A phenylalanine in a loop just ahead of a helix is the most distinctive residue of this site, lying between the antibody's heavy-chain side chains in the starting model. The target is a muconolactone isomerase domain-containing protein from the Bacteroidota/Chlorobiota group, and the binder is an antibody Fv. All structures and effects on binding here are computed rather than measured, so they may be mistaken.

Target sequence: MASPQLYMAELDLPVPFTQEFISLIPAQRLAIGKLMTAGAVLSISVAADRSKAWTIISAKSEEQAREIISKFPISNMIRYTLRPLFVHETVDMGLPKMSMN

Starting antibody: VH: EVQLVESGGGVVQPGRSLRLSCAASGFTFSRFYMHWVRQAPGRGLEWVAVIDLGGEVTHYVDSVKGRFTISRDNSKNTLYLQMNSLRAEDTAVYFCASVEYDFYGIKEYWGQGTLVTVSS VL: DIQMTQSPSSLSASVGDRVTITCRASQSIRTILNWYQQKPGKAPNLLIFAASNLQSGVPSRFSGSGSGTEFTLTISSLQPEDFAAYYCLQARSHPYTFGQGTRLEIK

The two are predicted to dock like this:
Amino acid sequence: MASPQLYMAELDLPVPFTQEFISLIPAQRLAIGKLMTAGAVLSISVAADRSKAWTIISAKSEEQAREIISKFPISNMIRYTLRPLFVHETVDMGLPKMSMN
Amino acid sequence: EVQLVESGGGVVQPGRSLRLSCAASGFTFSRFYMHWVRQAPGRGLEWVAVIDLGGEVTHYVDSVKGRFTISRDNSKNTLYLQMNSLRAEDTAVYFCASVEYDFYGIKEYWGQGTLVTVSS
Amino acid sequence: DIQMTQSPSSLSASVGDRVTITCRASQSIRTILNWYQQKPGKAPNLLIFAASNLQSGVPSRFSGSGSGTEFTLTISSLQPEDFAAYYCLQARSHPYTFGQGTRLEIK
């Protein structure tokens, strides 16, 4: 099995929002939550002006990453670009483990 | 406090014109779709028109197309409805409403309405 | 245009009753349906958006369900202040269209 690759997806959100778009958001949140639990989505961020979202997808190929996005409830209302990542690091908060006594 | 205040209603003869205004305060007017909704006395609600945030896109119910024009002036926080060639069936209370859609849901505000009566 | 047919057109019920109002769309509107309450002499007030999402500040006795062409507003335990007219609105496509309304009277 090929090792998973990370991809940055940059999504263009359809601002200003319509009722049609926001009606899909509950389903979109559920779908993203399942993908995060499965490890297929590592993060999601939305711009303060709502015009863009960024998500990091773990997939074995660009084709698989596109297939994951194609199944988003909002997929027909967005455009996106996909870029493979060479490095992805997150800040370590330095917090102790939460095994509190 | 959010307020939408309609004005410009009155009694007019058929074929005449009226211009309604809706003055907005207490929210960022330019972020909201603006609507006109009317209600004939003792009757149900009828959606009339919408205008987008920048005033570029409008939609109308068929019965008013070509006669009514929705517009907005974001510098004055004011929504307008120019009503030409008025008919008896245009008699109603006219409400303005503002709507913003976001991930948190909907912000929706209504005025209390202004009465337009079209009769001879 | 999408026609919305609302039933019943009027309804009398007692405090504490469970009340159900329905709307049928002439074609699928998915879940893009709002419910409004209007008290006499007042502007409408949004109760539910996207078929089932309760608007902030609306009591939890109100609920909505449905998708496609069939939609239901339920008041689980009717209160005296619920005397009003109720309207559904499809916002799937322009022109937006209301149902003809339901007048709810408290016995």

Numbering runs sequentially along each chain. Antibody residues are marked heavy or light, and all others belong to the target. That phenylalanine is Phe17, in a loop with Pro16 and Thr18. The helix after it presents Gln19, Glu20, Ile22, Ser23 and Ile25, while Leu13, Val46 and Arg50 lie nearby. Each trial is compared with the reference, the best design so far, which is initially the starting antibody.

## Trial 1

Q: Heavy Asp102, in CDR-H3, forms a salt bridge with the target's Arg50. How does heavy D102G fare?

A: It ranks far worse and is dropped. The complex can no longer be modelled with confidence. Glycine removes the negative charge facing Arg50 and makes the backbone more flexible, and either effect could unsettle the loop.

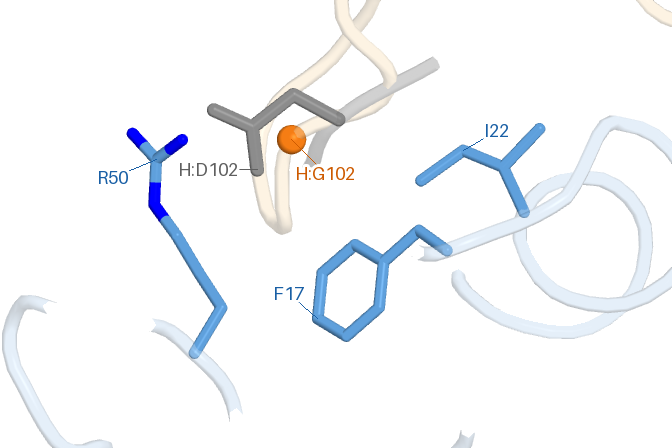
Heavy D102G is shown with Phe17, Ile22 and Arg50, with the old side chain in gray, the new in orange and target residues in blue. These views use one predicted model apiece and draw its polar contacts as dashes; only those that persist from model to model count as bonds in the text.

## Trial 2

Q: Next along CDR-H3, heavy Phe103 rests against Leu13, Phe17, Ile25, Val46 and Arg50. What happens with heavy F103G?

A: The variant ranks far worse, with no dependable placement on the target. The ring sits among mostly hydrophobic side chains, and glycine probably leaves that space unfilled.

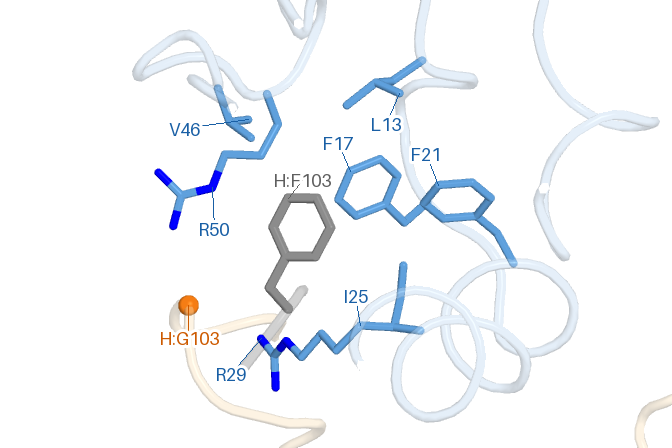
Heavy F103G is overlaid on the earlier pose, near Leu13, Phe17, Ile25, Val46 and Arg50.

## Trial 3

Q: Heavy Tyr33, in CDR-H1, grazes Pro16, Phe17 and Thr18, while heavy Gly105, in CDR-H3, just reaches Ile22. What comes of heavy Y33F+G105K?

A: Together they rank far worse, and the binding arrangement becomes uncertain. Phenylalanine lacks tyrosine's hydrogen-bonding hydroxyl, and lysine brings a long, charged side chain near hydrophobic Ile22. Either could be responsible.

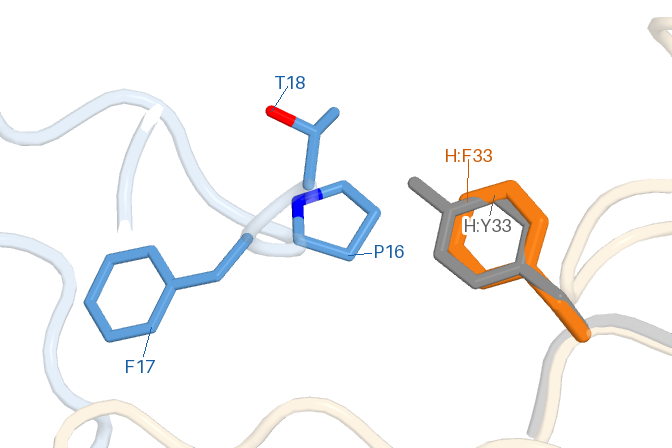
Heavy Y33F is overlaid on the earlier pose beside Pro16, Phe17 and Thr18.

## Trial 4

Q: Heavy Arg31 has no lasting target contact, and heavy Leu53, in CDR-H2, leans on Pro16. Heavy Asp102 pairs with Arg50, and heavy Phe103 fills the hydrophobic patch. Where does heavy R31N+L53P+D102G+F103I land?

A: It ranks far worse than the reference and yields no reliable complex. D102G already does this by itself, so the result says little about the other changes.

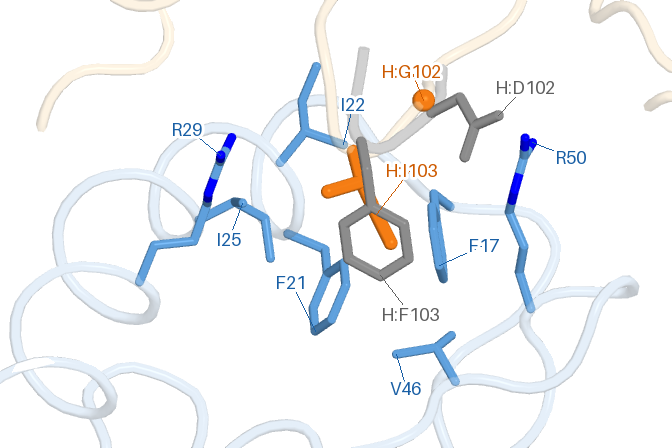
Heavy F103I and D102G appear with target residues including Phe17, Ile25, Val46 and Arg50.

## Trial 5

Q: Light Ile32, in CDR-L1, lies against Gln19 and Glu20 on the helix. What does light I32L do?

A: This change ranks better, and the variant becomes the reference. Light Leu32 sits against Glu20, with no added contact to explain the gain. Leucine branches farther from the backbone than isoleucine, which may fit more comfortably beside the helix.

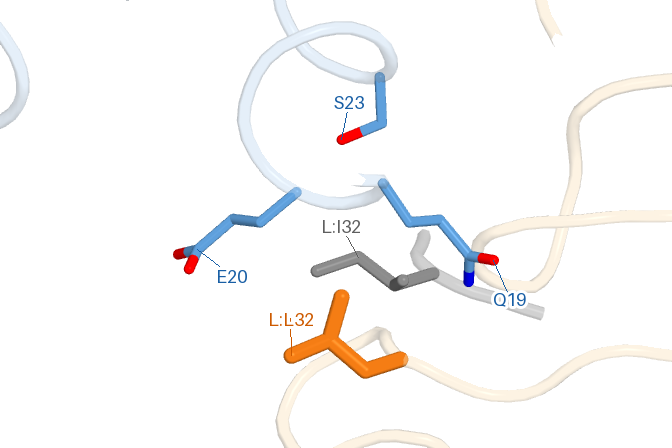
Light I32L is drawn beside Gln19, Glu20 and Ser23.

## Trial 6

Q: Heavy Asp102 and light Arg30 form salt bridges with Arg50 and Glu20, respectively. How does heavy D102A + light R30G compare?

A: The pair ranks far worse, leaving the antibody's position in doubt. Neither new residue can form a salt bridge. Alanine is less flexible than glycine, so the result is consistent with the charge at heavy 102 mattering, though the light-chain change prevents a clean test.

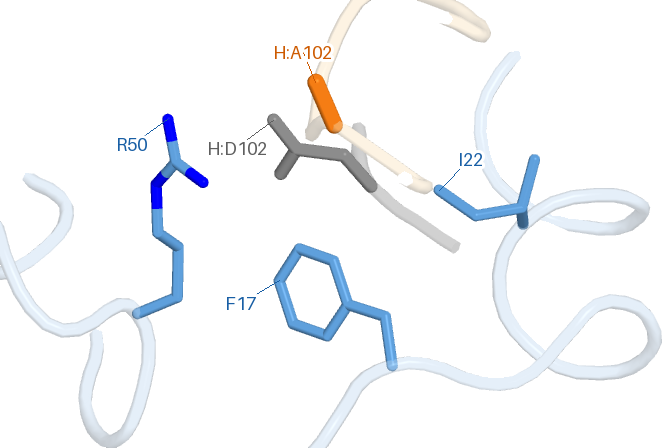
Heavy D102A is shown with Phe17, Ile22 and Arg50.

## Trial 7

Q: Heavy Tyr101 lies across Phe17, Thr18, Gln19 and Ile22. Heavy Ile106 and the framework residue light Phe49 both meet Ile22, and light Ala91 brushes Gln19. What follows from heavy Y101N+I106F + light F49N+A91Y?

A: The design ranks far worse, and no trustworthy arrangement emerges. Two aromatic rings give way to small polar groups, while two new rings appear at other positions. Gaps and crowding around Gln19 and Ile22 are both plausible, but no single change can be blamed.

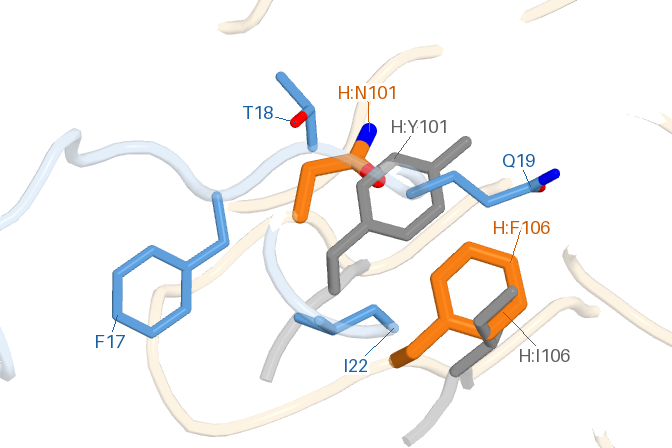
Heavy Y101N and I106F are overlaid on the earlier pose with Phe17, Thr18, Gln19 and Ile22.

## Trial 8

Q: Heavy Leu53 rests on Pro16, and heavy Tyr104 only skims Arg29 and Arg50. What is the effect of heavy L53P+Y104W?

A: The pair ranks better, so both changes enter the reference. Heavy Pro53 keeps the contact with Pro16, while heavy Trp104 has no consistent partner on the target. The unchanged heavy Tyr33 now presses on Pro16 and hydrogen-bonds to the backbone of Pro16 and Phe17. Meanwhile, heavy Phe103 loses Leu13, and light Phe49 loses Ile22.

A compact, rigid proline may let the target's loop settle closer to heavy Tyr33. The tryptophan could also act indirectly, so the credit cannot be assigned to either.

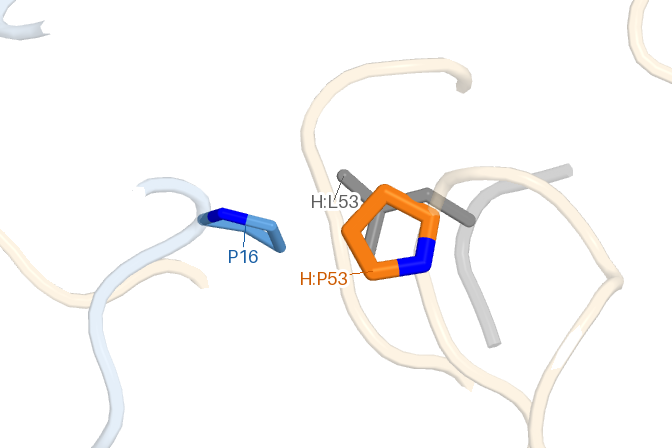
Heavy L53P is drawn next to Pro16.

## Trial 9

Q: Heavy Asp102 pairs with Arg50, heavy Phe103 contacts Phe17, Ile25, Val46 and Arg50, and heavy Trp104 has no regular contact. Light Leu32 now meets both Gln19 and Glu20. How does heavy D102G+F103M+W104F + light L32I fare?

A: This combination ranks far worse, without a credible model of the complex. It again removes the aspartate facing Arg50, and it reverses the gain-bringing change of trial 5. Those losses could hide any effect of the methionine or the new phenylalanine.

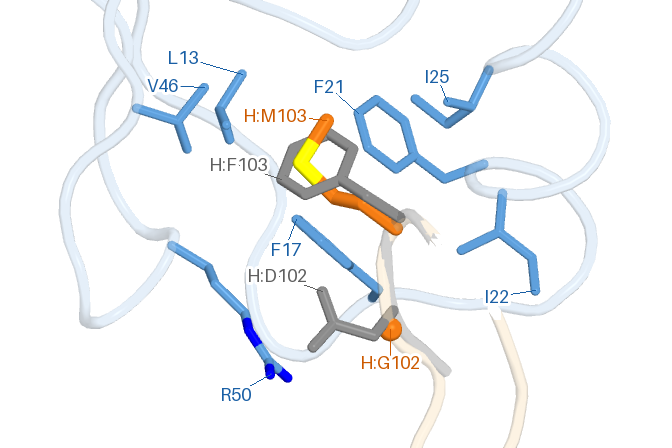
Heavy F103M and D102G are shown among target residues including Phe17, Ile25, Val46 and Arg50.

## Trial 10

Q: Light Arg30 lies against Glu20 and forms a salt bridge with it. Light Ala50, in CDR-L2, grazes Gln19 and Ser23, while heavy Lys107 and light Leu33 have no lasting target contact. What results from heavy K107T + light R30K+L33I+A50V?

A: The variant ranks better, and all four changes pass into the reference. Light Lys30 preserves the salt bridge, and light Val50 sits more firmly against Gln19 and Ser23. Light Ile33 just reaches Gln19, and heavy Thr107 stays out of contact. Valine filling spare room beside the helix is a plausible explanation, although it is not tested alone.

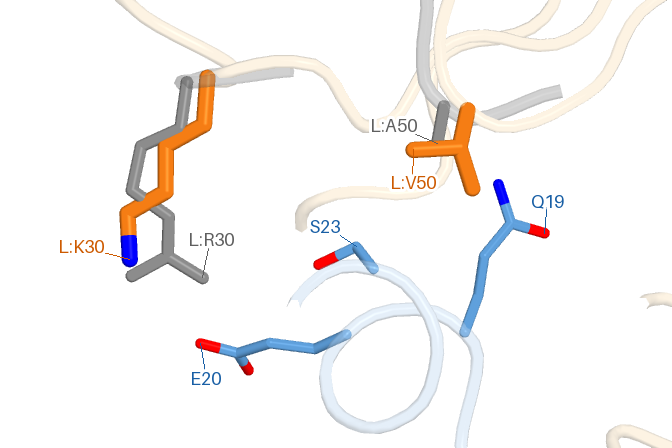
Light A50V and R30K appear with Gln19, Glu20 and Ser23.

## Trial 11

Q: Heavy Phe103 still touches Phe17, Ile25, Val46 and Arg50. Where does heavy F103V leave the design?

A: It ranks worse, so phenylalanine stays. Valine keeps Phe17 and Ile25 but no longer reaches Val46 or Arg50. The setback is milder than with glycine in the earlier reference, suggesting that a small hydrophobic group does part of the job and the full ring does more.

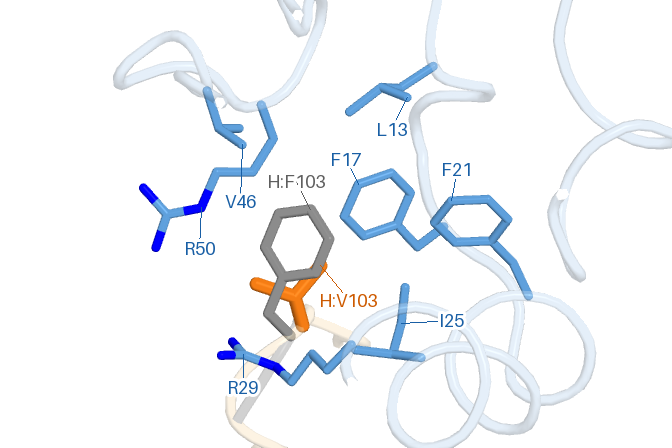
Heavy F103V is drawn with target residues including Phe17, Ile25, Val46 and Arg50.

## Trial 12

Q: Heavy Tyr101 covers Phe17, Thr18, Gln19 and Ile22, and light Asn34, in CDR-L1, hydrogen-bonds to Gln19. What happens with heavy Y101W + light N34H?

A: The result ranks far worse, and the antibody has no well-defined position. Both replacements are larger and both positions border Gln19, so crowding there is a reasonable guess. Their separate effects are unknown.

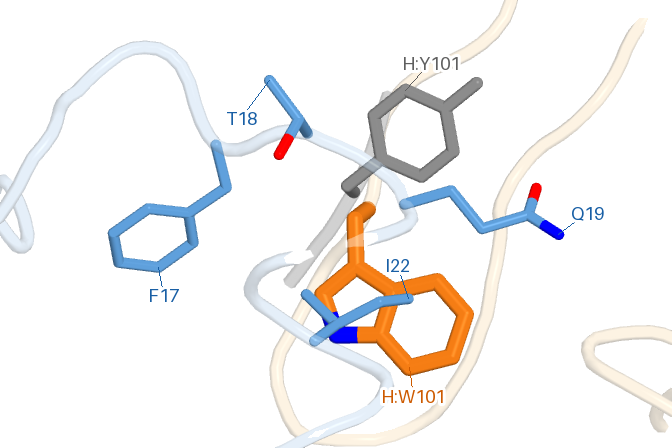
Heavy Y101W is overlaid on the earlier pose with Phe17, Thr18, Gln19 and Ile22.

## Trial 13

Q: With heavy Tyr101 spanning the same stretch from Phe17 to Ile22, how does heavy Y101A compare?

A: Alanine ranks far worse. It still touches Phe17, Thr18 and Ile22, but the Gln19 contact disappears, as does the hydrogen bond from heavy Tyr33 to the Phe17 backbone. The tyrosine probably supplies a broad surface and helps hold the target's loop in place. A methyl group can touch many of the same neighbours while burying much less of them.

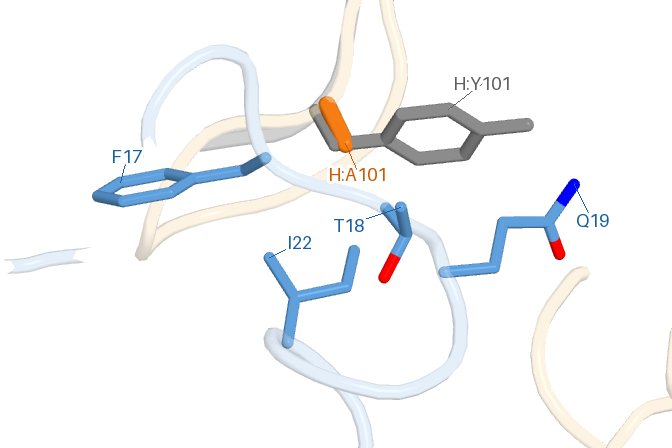
Heavy Y101A is shown against Phe17, Thr18, Gln19 and Ile22.

## Trial 14

Q: Heavy Tyr33 rests on Pro16 and hydrogen-bonds to the backbone of Pro16 and Phe17, while heavy Gly105 skims Ile22. Light Ile33 brushes Gln19, and light Asn34 hydrogen-bonds to it. What comes of heavy Y33W+G105D + light I33Y+N34Q?

A: These changes rank far worse. Heavy Trp33 keeps the bond to Phe17 but loses its hold on Pro16, and the salt bridge between light Lys30 and Glu20 vanishes. Heavy Asp105 and light Tyr33 make only glancing contacts. Light Gln34 keeps its hydrogen bond and also lies against Gln19, and heavy Trp104 now meets Arg29. The lost polar interactions may outweigh these additions, though the responsible change is unclear.

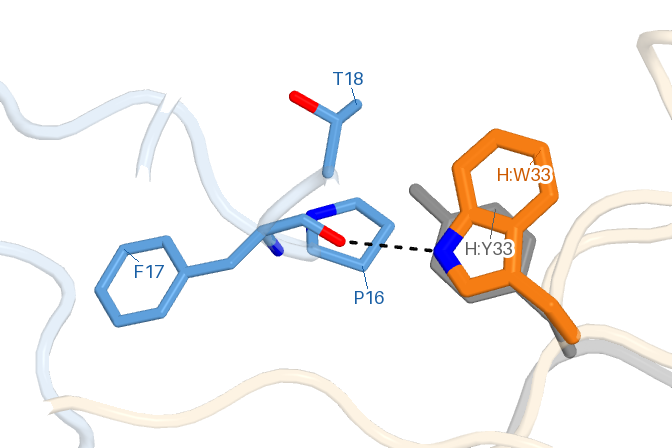
Heavy Y33W appears beside Pro16, Phe17 and Thr18.

## Trial 15

Q: In the reference, heavy Tyr33 retains its contact with Pro16 and its bonds to the backbone of Pro16 and Phe17. What does heavy Y33D do?

A: The variant ranks far worse and is set aside. Heavy Asp33 makes no sustained contact with the target. Aspartate is much shorter and, when charged, cannot donate a side-chain hydrogen bond. Tyrosine's reach, ring and hydroxyl probably work together here, which also fits the poor results of the combinations containing phenylalanine or tryptophan.

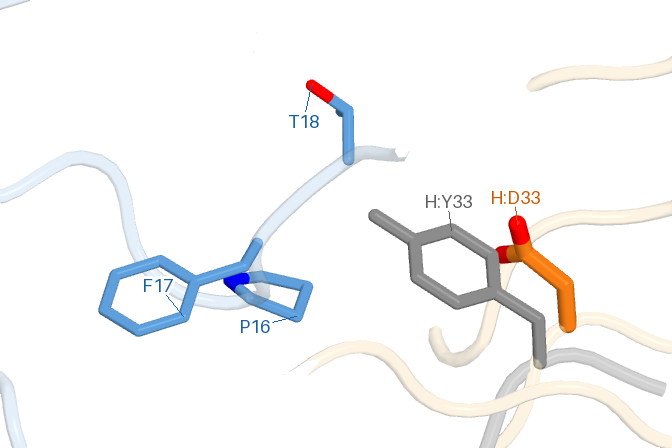
Heavy Y33D is drawn with Pro16, Phe17 and Thr18.

## The resulting design

The best design is the reference from trial 10. It carries heavy L53P+Y104W+K107T and light R30K+I32L+L33I+A50V, ranks far better than the start, and has a confidently predicted interface.

Final antibody: VH: EVQLVESGGGVVQPGRSLRLSCAASGFTFSRFYMHWVRQAPGRGLEWVAVIDPGGEVTHYVDSVKGRFTISRDNSKNTLYLQMNSLRAEDTAVYFCASVEYDFWGITEYWGQGTLVTVSS VL: DIQMTQSPSSLSASVGDRVTITCRASQSIKTLINWYQQKPGKAPNLLIFVASNLQSGVPSRFSGSGSGTEFTLTISSLQPEDFAAYYCLQARSHPYTFGQGTRLEIK

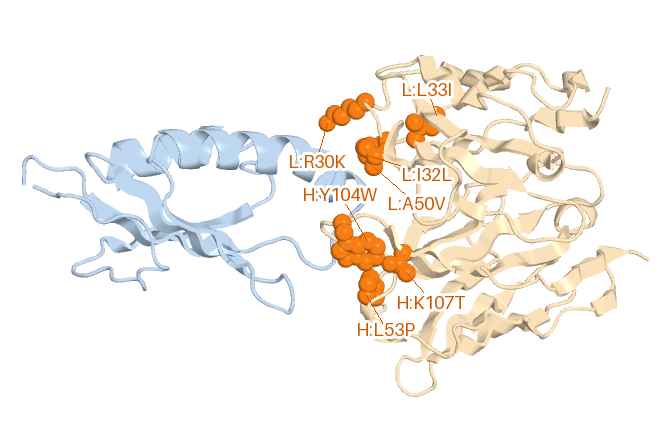
The whole final complex shows the target in pale blue, the antibody in pale orange and the side chains that differ from the start as orange spheres.

## What this target wants

The predictions favor a heavy chain that surrounds the Phe17 loop with aromatic side chains. Heavy Tyr33 bonds to the loop's backbone, heavy Tyr101 spans Phe17, Thr18, Gln19 and Ile22, and heavy Phe103 extends to Ile25, Val46 and Arg50. Beside them, an acid at heavy 102 pairs with Arg50. Single changes support each of these positions.

Along the helix, the favored design has modest hydrophobic side chains at light 32, light 50 and heavy 106. It also keeps a positive charge at light 30 for Glu20 and an amide at light 34 for Gln19, with proline at heavy 53 against Pro16. Of these, only leucine at light 32 is shown to help on its own.

The predictions argue against removing the acid opposite Arg50 or shrinking the aromatic side chains at heavy 33, 101 and 103. More tentatively, since the evidence comes from combined changes, they discourage large rings crowded around Gln19 and charged side chains at heavy 105, next to Ile22.